Engineer: The target is a Dps family protein from an uncultured Clostridium species: MHLEKELNVYLANQSVLHTKLHNLHWYVSGEGFFTIHLKLEELYTAMATEMDAVAELLLSSGFKPVASLKAQLAITTIKELADTKVSARKAMETVLADFTLMKDDAKKIATLADKDKKQAIVDLMSGYVAGFEKDIWMLNAYLG

The starting design is a 65-residue minibinder: QPAAPRRAALLMFALDAFRRRYEAEGGTDPAEFRRYLRRQGFKDPEGAFRALSPEEQAAVRRVLQ

A model of the two together, with the target as the first chain:
Amino acid sequence: MHLEKELNVYLANQSVLHTKLHNLHWYVSGEGFFTIHLKLEELYTAMATEMDAVAELLLSSGFKPVASLKAQLAITTIKELADTKVSARKAMETVLADFTLMKDDAKKIATLADKDKKQAIVDLMSGYVAGFEKDIWMLNAYLG
Amino acid sequence: QPAAPRRAALLMFALDAFRRRYEAEGGTDPAEFRRYLRRQGFKDPEGAFRALSPEEQAAVRRVLQ
């Protein structure tokens, strides 16, 4: 129950963040635009693949993925953005905050899954933690 | 002009993004990856890399691992 709930919050956050990364991709402006526009596209593309993996992991674990936009919005902890221009720095700060939240949630889920002896969930979440750590490192290099 | 650490970070972003795409398309050859970057509009990746400090170059190399 705890594990299923936390995985579903994570999945909902992936869905909302996928849309939020598109928002940033479309509205980012300023220094380094071409590169940041490209990076944001790579991030939401990766997020789409990861959403499918998490939903399928829920199913293969005997759990029920929360899959409608309404239900996902009701449980997400990611805050949406307004539909307005954003500076490159603000965009990277936003991604840093959200990726830190996602990393911390993935670490929590890995710990819960280990207690429940759900090794497949531990492995997937540990891989995501490593990916977030690399992305956060690059974001911090940008932000200084 | 962006600060020197920001230039390195932007290069890291671009290289990571393009490397992931190249590998997703089946690419494995570093020499072909350099040509791939130019086809994607990244005109002088070697020059951009050489303009970085040794510490920044080490960070960029780490991204490519």

Where do they meet?

Analyst: The binder's first and fourth helices lie against a mostly helical site. On the target, one stretch runs from the loop residues Glu31 and Gly32 to Glu42, another runs from Lys134 to Tyr142, and Met92 sits nearby. Every structure and every effect on binding here comes from computation, not experiment. Each step is compared with the reference, the best design up to that point.

Engineer: The first step puts histidine in place of the binder's Pro2, alanine in place of Arg6 and tyrosine in place of Ala17. What happens?

Analyst: Pro2, in a loop, has no steady contact. On the first helix, Arg6 forms a salt bridge with the target's Glu31 and rests on Tyr142, while Ala17 touches Leu38 and Glu42. The variant ranks worse. Its placement is uncertain, and no single mutation can be blamed.

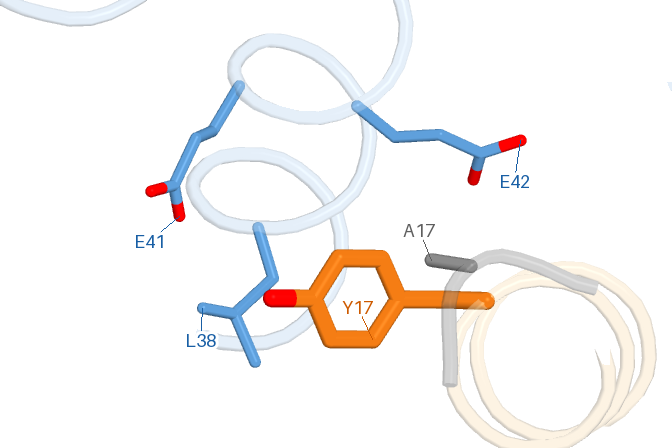
Tyrosine in place of Ala17 near Leu38, Glu41 and Glu42, with the old side chain gray, the new one orange and target residues blue. These views use one predicted model apiece and draw its polar contacts as dashes; a bond that most other predictions lack is treated as absent in the text.

Engineer: What about just leucine in place of Arg6?

Analyst: Besides its contacts with Glu31 and Tyr142, Arg6 sits near the target's like-charged Arg89. The predicted effect is negative, with no dependable pose. Leucine cannot form the salt bridge, though that need not be the cause.

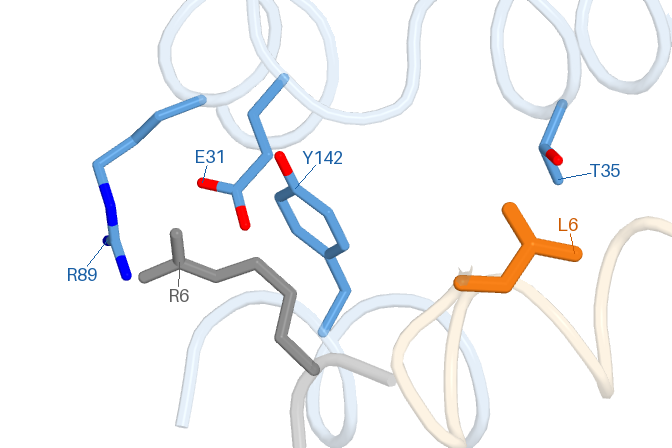
Leucine in place of Arg6, laid onto the reference pose near Glu31, Arg89 and Tyr142.

Engineer: And asparagine in place of Phe13?

Analyst: This first-helix ring nestles among the target's Ile36, Lys39, Met92, Met138, Leu139 and Tyr142. Predicted affinity falls sharply, and the binder has no clear placement. A small polar amide is probably a poor filling for this largely hydrophobic pocket.

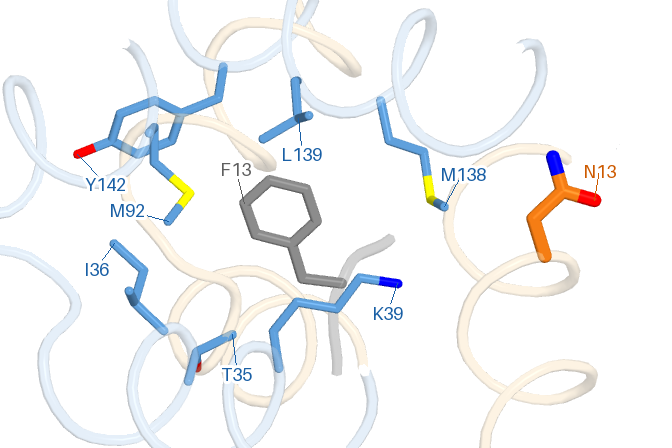
Asparagine in place of Phe13, laid onto the reference pose among Ile36, Lys39, Met92, Met138, Leu139 and Tyr142.

Engineer: How does aspartate in place of Arg20 fare?

Analyst: Arg20, further along that helix, pairs with the target's Asp135. The variant ranks worse. Its pose is unreliable, but a negative charge near Asp135 and Glu42 would plausibly be repelled.

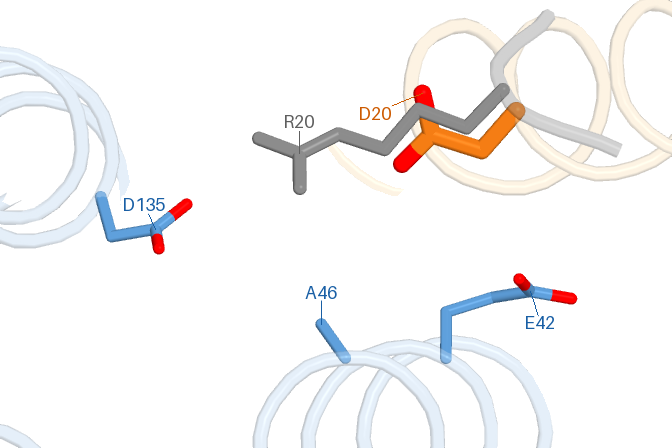
Aspartate in place of Arg20, with the target's Glu42, Ala46 and Asp135.

Engineer: Next is tyrosine in place of Phe18.

Analyst: Phe18, also on the first helix, leans on the target's Leu38. This design is predicted to bind more tightly and becomes the reference. Tyr18 keeps the same contact, so the contacts don't explain the gain. Its hydroxyl may suit a partly exposed position.

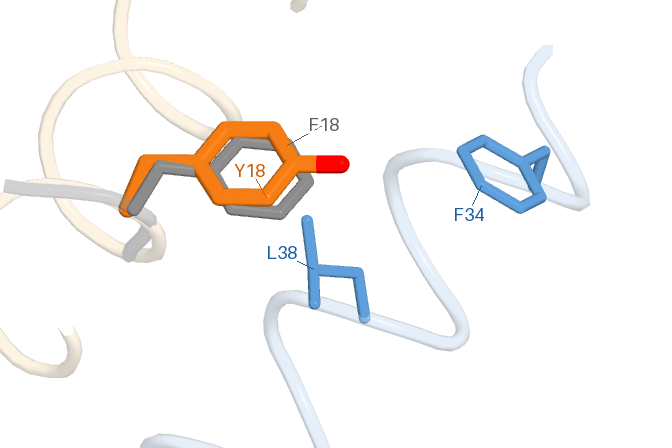
Tyrosine in place of Phe18, beside the target's Phe34 and Leu38.

Engineer: With Tyr18 kept, what does leucine in place of Arg21 do?

Analyst: In the starting design, Arg21 forms salt bridges with the target's Glu41 and Glu42 and lies against the latter. Predicted affinity falls. Leu21 still touches Glu42 but cannot pair with either charge. The binder's Asp16 gains a bridge to Lys134 while nearing the like-charged Glu42, and Ala17 reaches Lys39. The acidic patch likely prefers a positive partner.

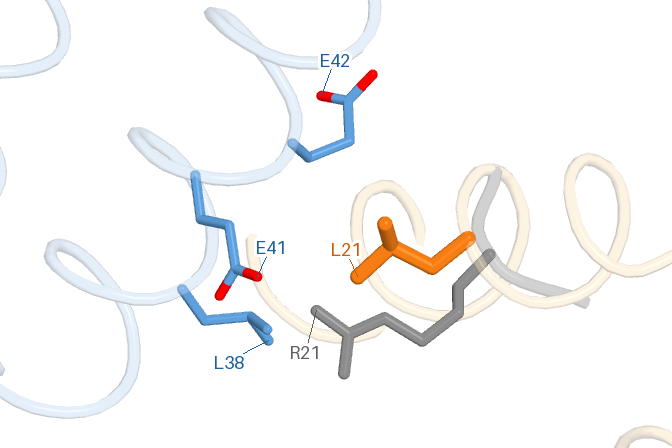
Leucine in place of Arg21, near the target's Leu38, Glu41 and Glu42.

Engineer: And glutamate in place of Arg20?

Analyst: In the reference, Arg20 bridges to Asp135 and lies near the target's positive Lys39. The variant is predicted to bind more weakly. Glu20 loses the bridge and approaches Glu42, while the binder's Phe13 slips off Ile36 and Asp16 pairs with Lys134. As with aspartate, repulsion is the likely problem.

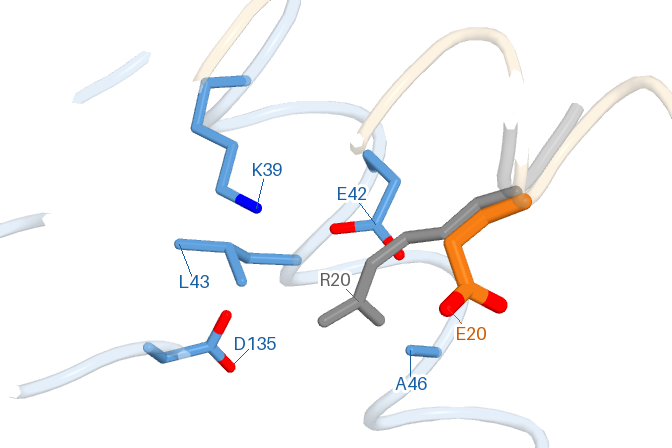
Glutamate in place of Arg20, with the target's Lys39, Glu42 and Asp135.

Engineer: What about arginine in place of Gln1?

Analyst: Gln1, at the binder's looped tip, only grazes the target's Glu31. The ranking is essentially unchanged, so the reference stands. Arg1 also just brushes Glu31, and the binder's Arg19 comes near the like-charged Lys134. The terminus is probably too mobile to hold a salt bridge.

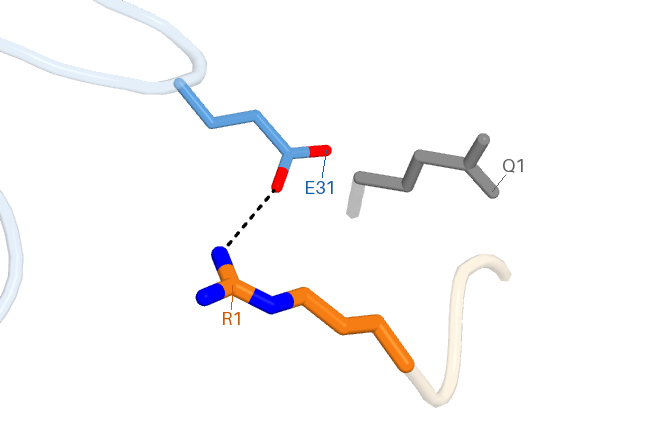
Arginine in place of Gln1 near Glu31, with the old binder laid onto the new pose.

Engineer: Now take proline in place of Ala4, methionine in place of Phe13 and methionine in place of Val63, together.

Analyst: Ala4, early in the first helix, has no lasting contact, and Phe13 fills its pocket. Val63, on the fourth helix, touches the target's Trp137 and Met138 and makes a backbone hydrogen bond to Lys134. The combination ranks worse, and its pose is unresolved. Proline can disturb a helix, and flexible methionines may fit less snugly, but these effects can't be separated.

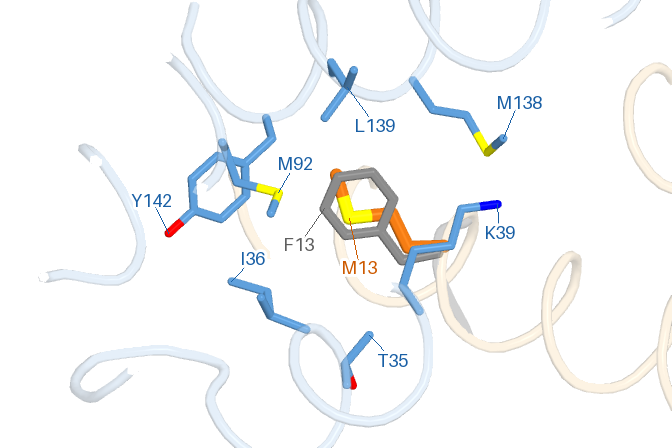
Methionine in place of Phe13, among the target's Ile36, Lys39, Met92, Met138, Leu139 and Tyr142.

Engineer: How about lysine in place of Arg20?

Analyst: Arg20 still pairs with Asp135, close to Lys39. Predicted affinity rises, and this becomes the reference. Lys20 remains near Lys39 but lies along Glu42 and bridges to it instead, while the binder's Arg21 lets go of Glu42. Elsewhere, Phe13 loses Ile36, Asp16 pairs with Lys134 and nears Glu42, and Arg19 nears Lys134. Given both acidic variants, positive charge seems to matter here, and lysine's shape may suit Glu42 better.

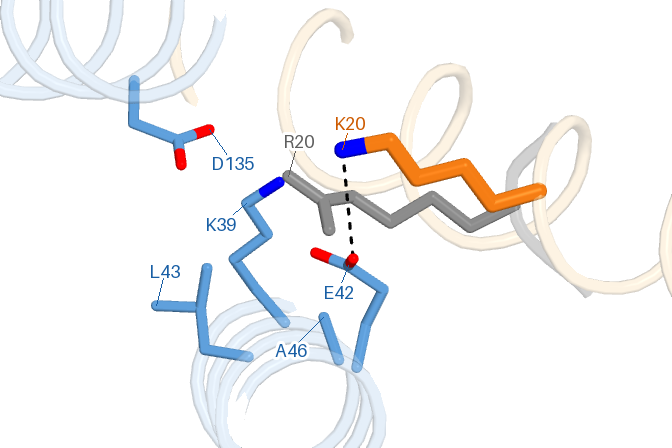
Lysine in place of Arg20, with the target's Lys39, Glu42 and Asp135.

Engineer: Carrying Tyr18 and Lys20, what comes of valine in place of Ala17?

Analyst: Ala17 touches the target's Leu38 and Glu42. The predicted effect is about neutral, and the mutation isn't kept. Val17 adds contact with Lys39, and the binder's Met12 touches Ala141. There seems to be room for valine, but little reward.

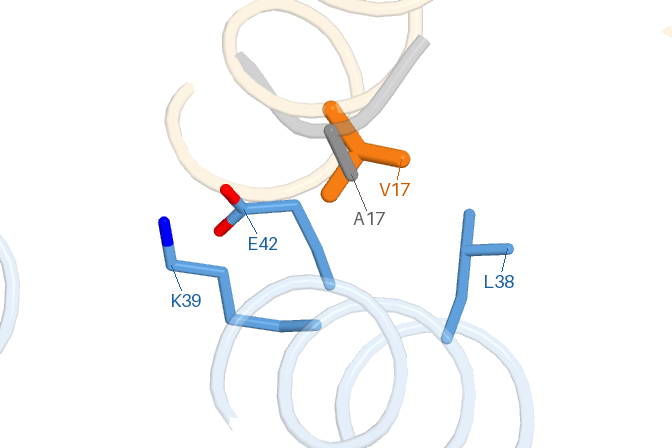
Valine in place of Ala17, against the target's Leu38, Lys39 and Glu42.

Engineer: And isoleucine in place of Leu10?

Analyst: Leu10, on the first helix, tucks against the target's Gly32, Thr35, Ile36 and Tyr142. The variant ranks far worse and has no trustworthy pose. The two residues are isomers, so shape is the likely issue: isoleucine branches nearer the backbone and may not fit the same hollow.

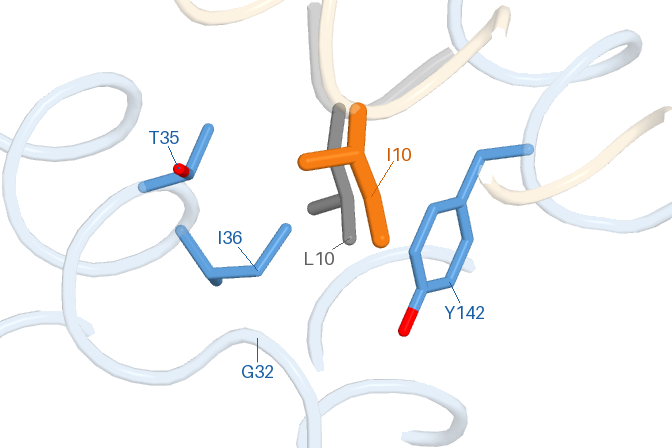
Isoleucine in place of Leu10, near the target's Gly32, Thr35, Ile36 and Tyr142.

Engineer: This step combines valine in place of Arg6, leucine in place of Ala8 and valine in place of Ala17.

Analyst: Arg6 engages Glu31 and Tyr142, Ala8 on the same helix has no steady contact, and Ala17 meets Leu38 and Glu42. The predicted effect is positive, and all three enter the reference. Val6 keeps only Tyr142, Leu8 stays clear of the target, and Val17 adds Lys39. The binder's Met12 gains Ala141, and Asp16 loses its bridge to Lys134. Val17 alone was neutral, so the gain presumably involves the other mutations, though neither is isolated. The Glu31 bridge appears dispensable here, and the contacts don't explain why leucine at position 6 fared differently.

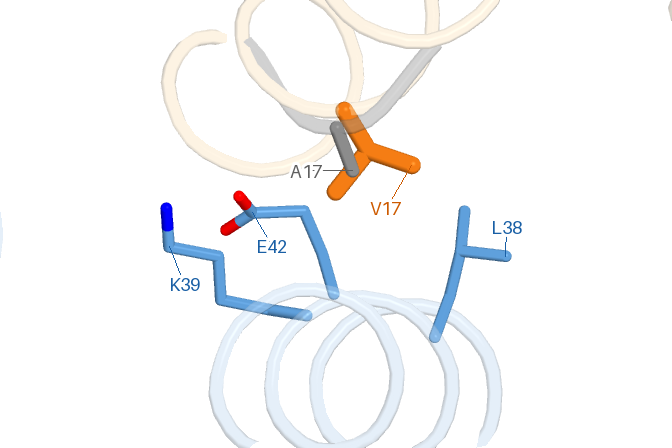
Valine in place of Ala17 in the combined variant, beside the target's Leu38, Lys39 and Glu42.

Engineer: What does leucine in place of Val63 do?

Analyst: Val63 sits against Trp137 and Met138, its backbone hydrogen-bonded to Lys134. The design is predicted to bind much more weakly. Leu63 keeps all of that and also presses on Lys134, but the binder's Met12 loses Ala141. The longer side chain may wedge the partners slightly apart, though the contacts hardly account for so large a drop.

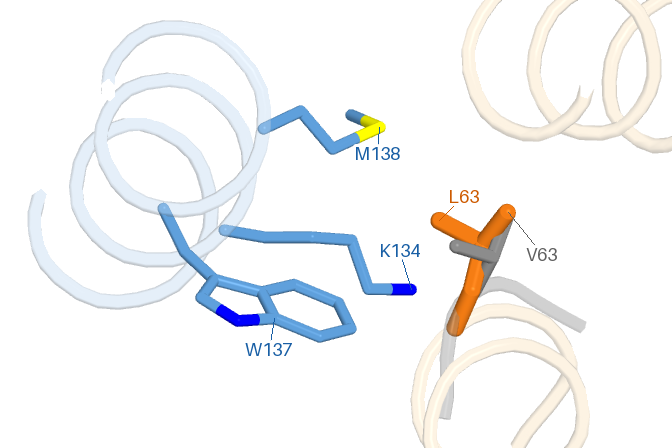
Leucine in place of Val63, with the target's Lys134, Trp137 and Met138.

Engineer: And histidine in place of Phe13?

Analyst: Phe13 now contacts Lys39, Met92, Met138, Leu139 and Tyr142. Predicted affinity falls steeply, and the binder's position becomes uncertain. Histidine retains a ring, but a smaller, polar one. Together with asparagine, this suggests the pocket needs hydrophobic bulk.

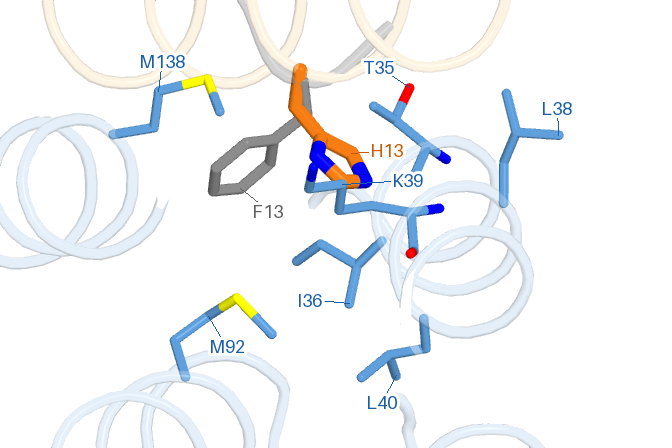
Histidine in place of Phe13, laid onto the reference pose near Ile36, Lys39, Met92 and Met138.

Engineer: What about glycine in place of Ala59?

Analyst: Ala59, on the fourth helix, rests its methyl group on the target's Trp137. The variant ranks far worse. Gly59 scarcely reaches that ring, and the binder's Met12 again loses Ala141. Glycine probably both leaves a gap and loosens the helix.

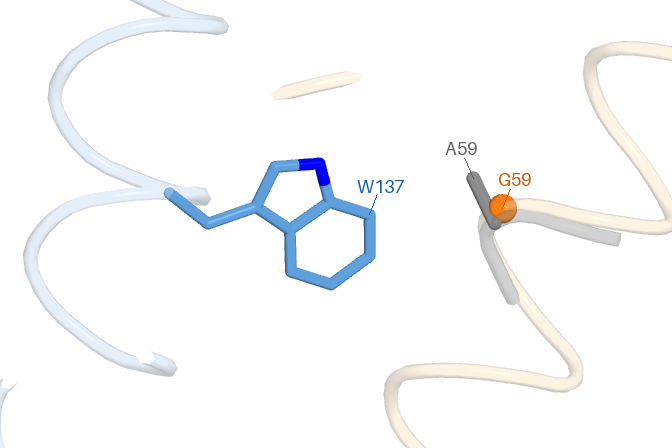
Glycine in place of Ala59, beside the target's Trp137.

Engineer: Which design comes out best overall?

Analyst: The one carrying Val6, Leu8, Val17, Tyr18 and Lys20. It ranks far better than the start, and its modelled interface is confident: QPAAPVRLALLMFALDVYRKRYEAEGGTDPAEFRRYLRRQGFKDPEGAFRALSPEEQAAVRRVLQ

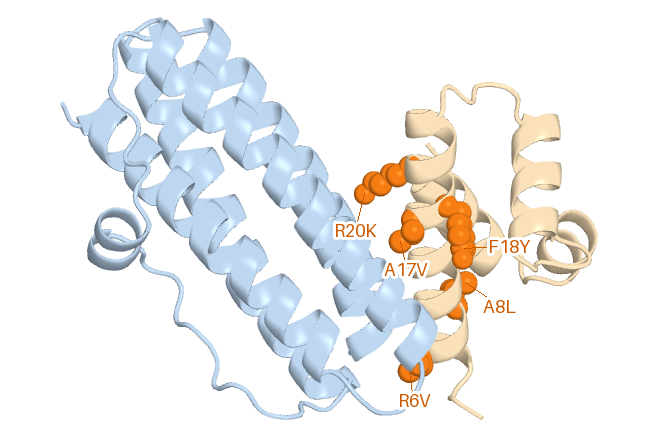
The whole final complex, with the target pale blue, the binder pale orange and side chains that differ from the start as orange spheres.

Engineer: So what does this target want from a binder?

Analyst: The predictions favor a closely fitted hydrophobic center. On the binder's first helix, that means phenylalanine at 13 for the pocket around the target's Met92, Met138, Leu139 and Tyr142, and leucine at 10 against Thr35 and Ile36. On the fourth helix, they favor the compact Ala59 and Val63 against Trp137. Ala9, Met12 and Asp16 also contact the target, but no step varies them.

Toward the edge, they favor tyrosine at 18 over the target's Leu38, lysine at 20 for Glu42 and arginine at 21 for Glu41. Position 17 accepts alanine or valine, while Val6 and Leu8 are supported only in combination.

They argue against polar residues at 13, acidic ones at 20, leucine at 21 or on its own at 6, and glycine at 59. Even conservative swaps, isoleucine at 10 or leucine at 63, are predicted to cost a great deal of affinity.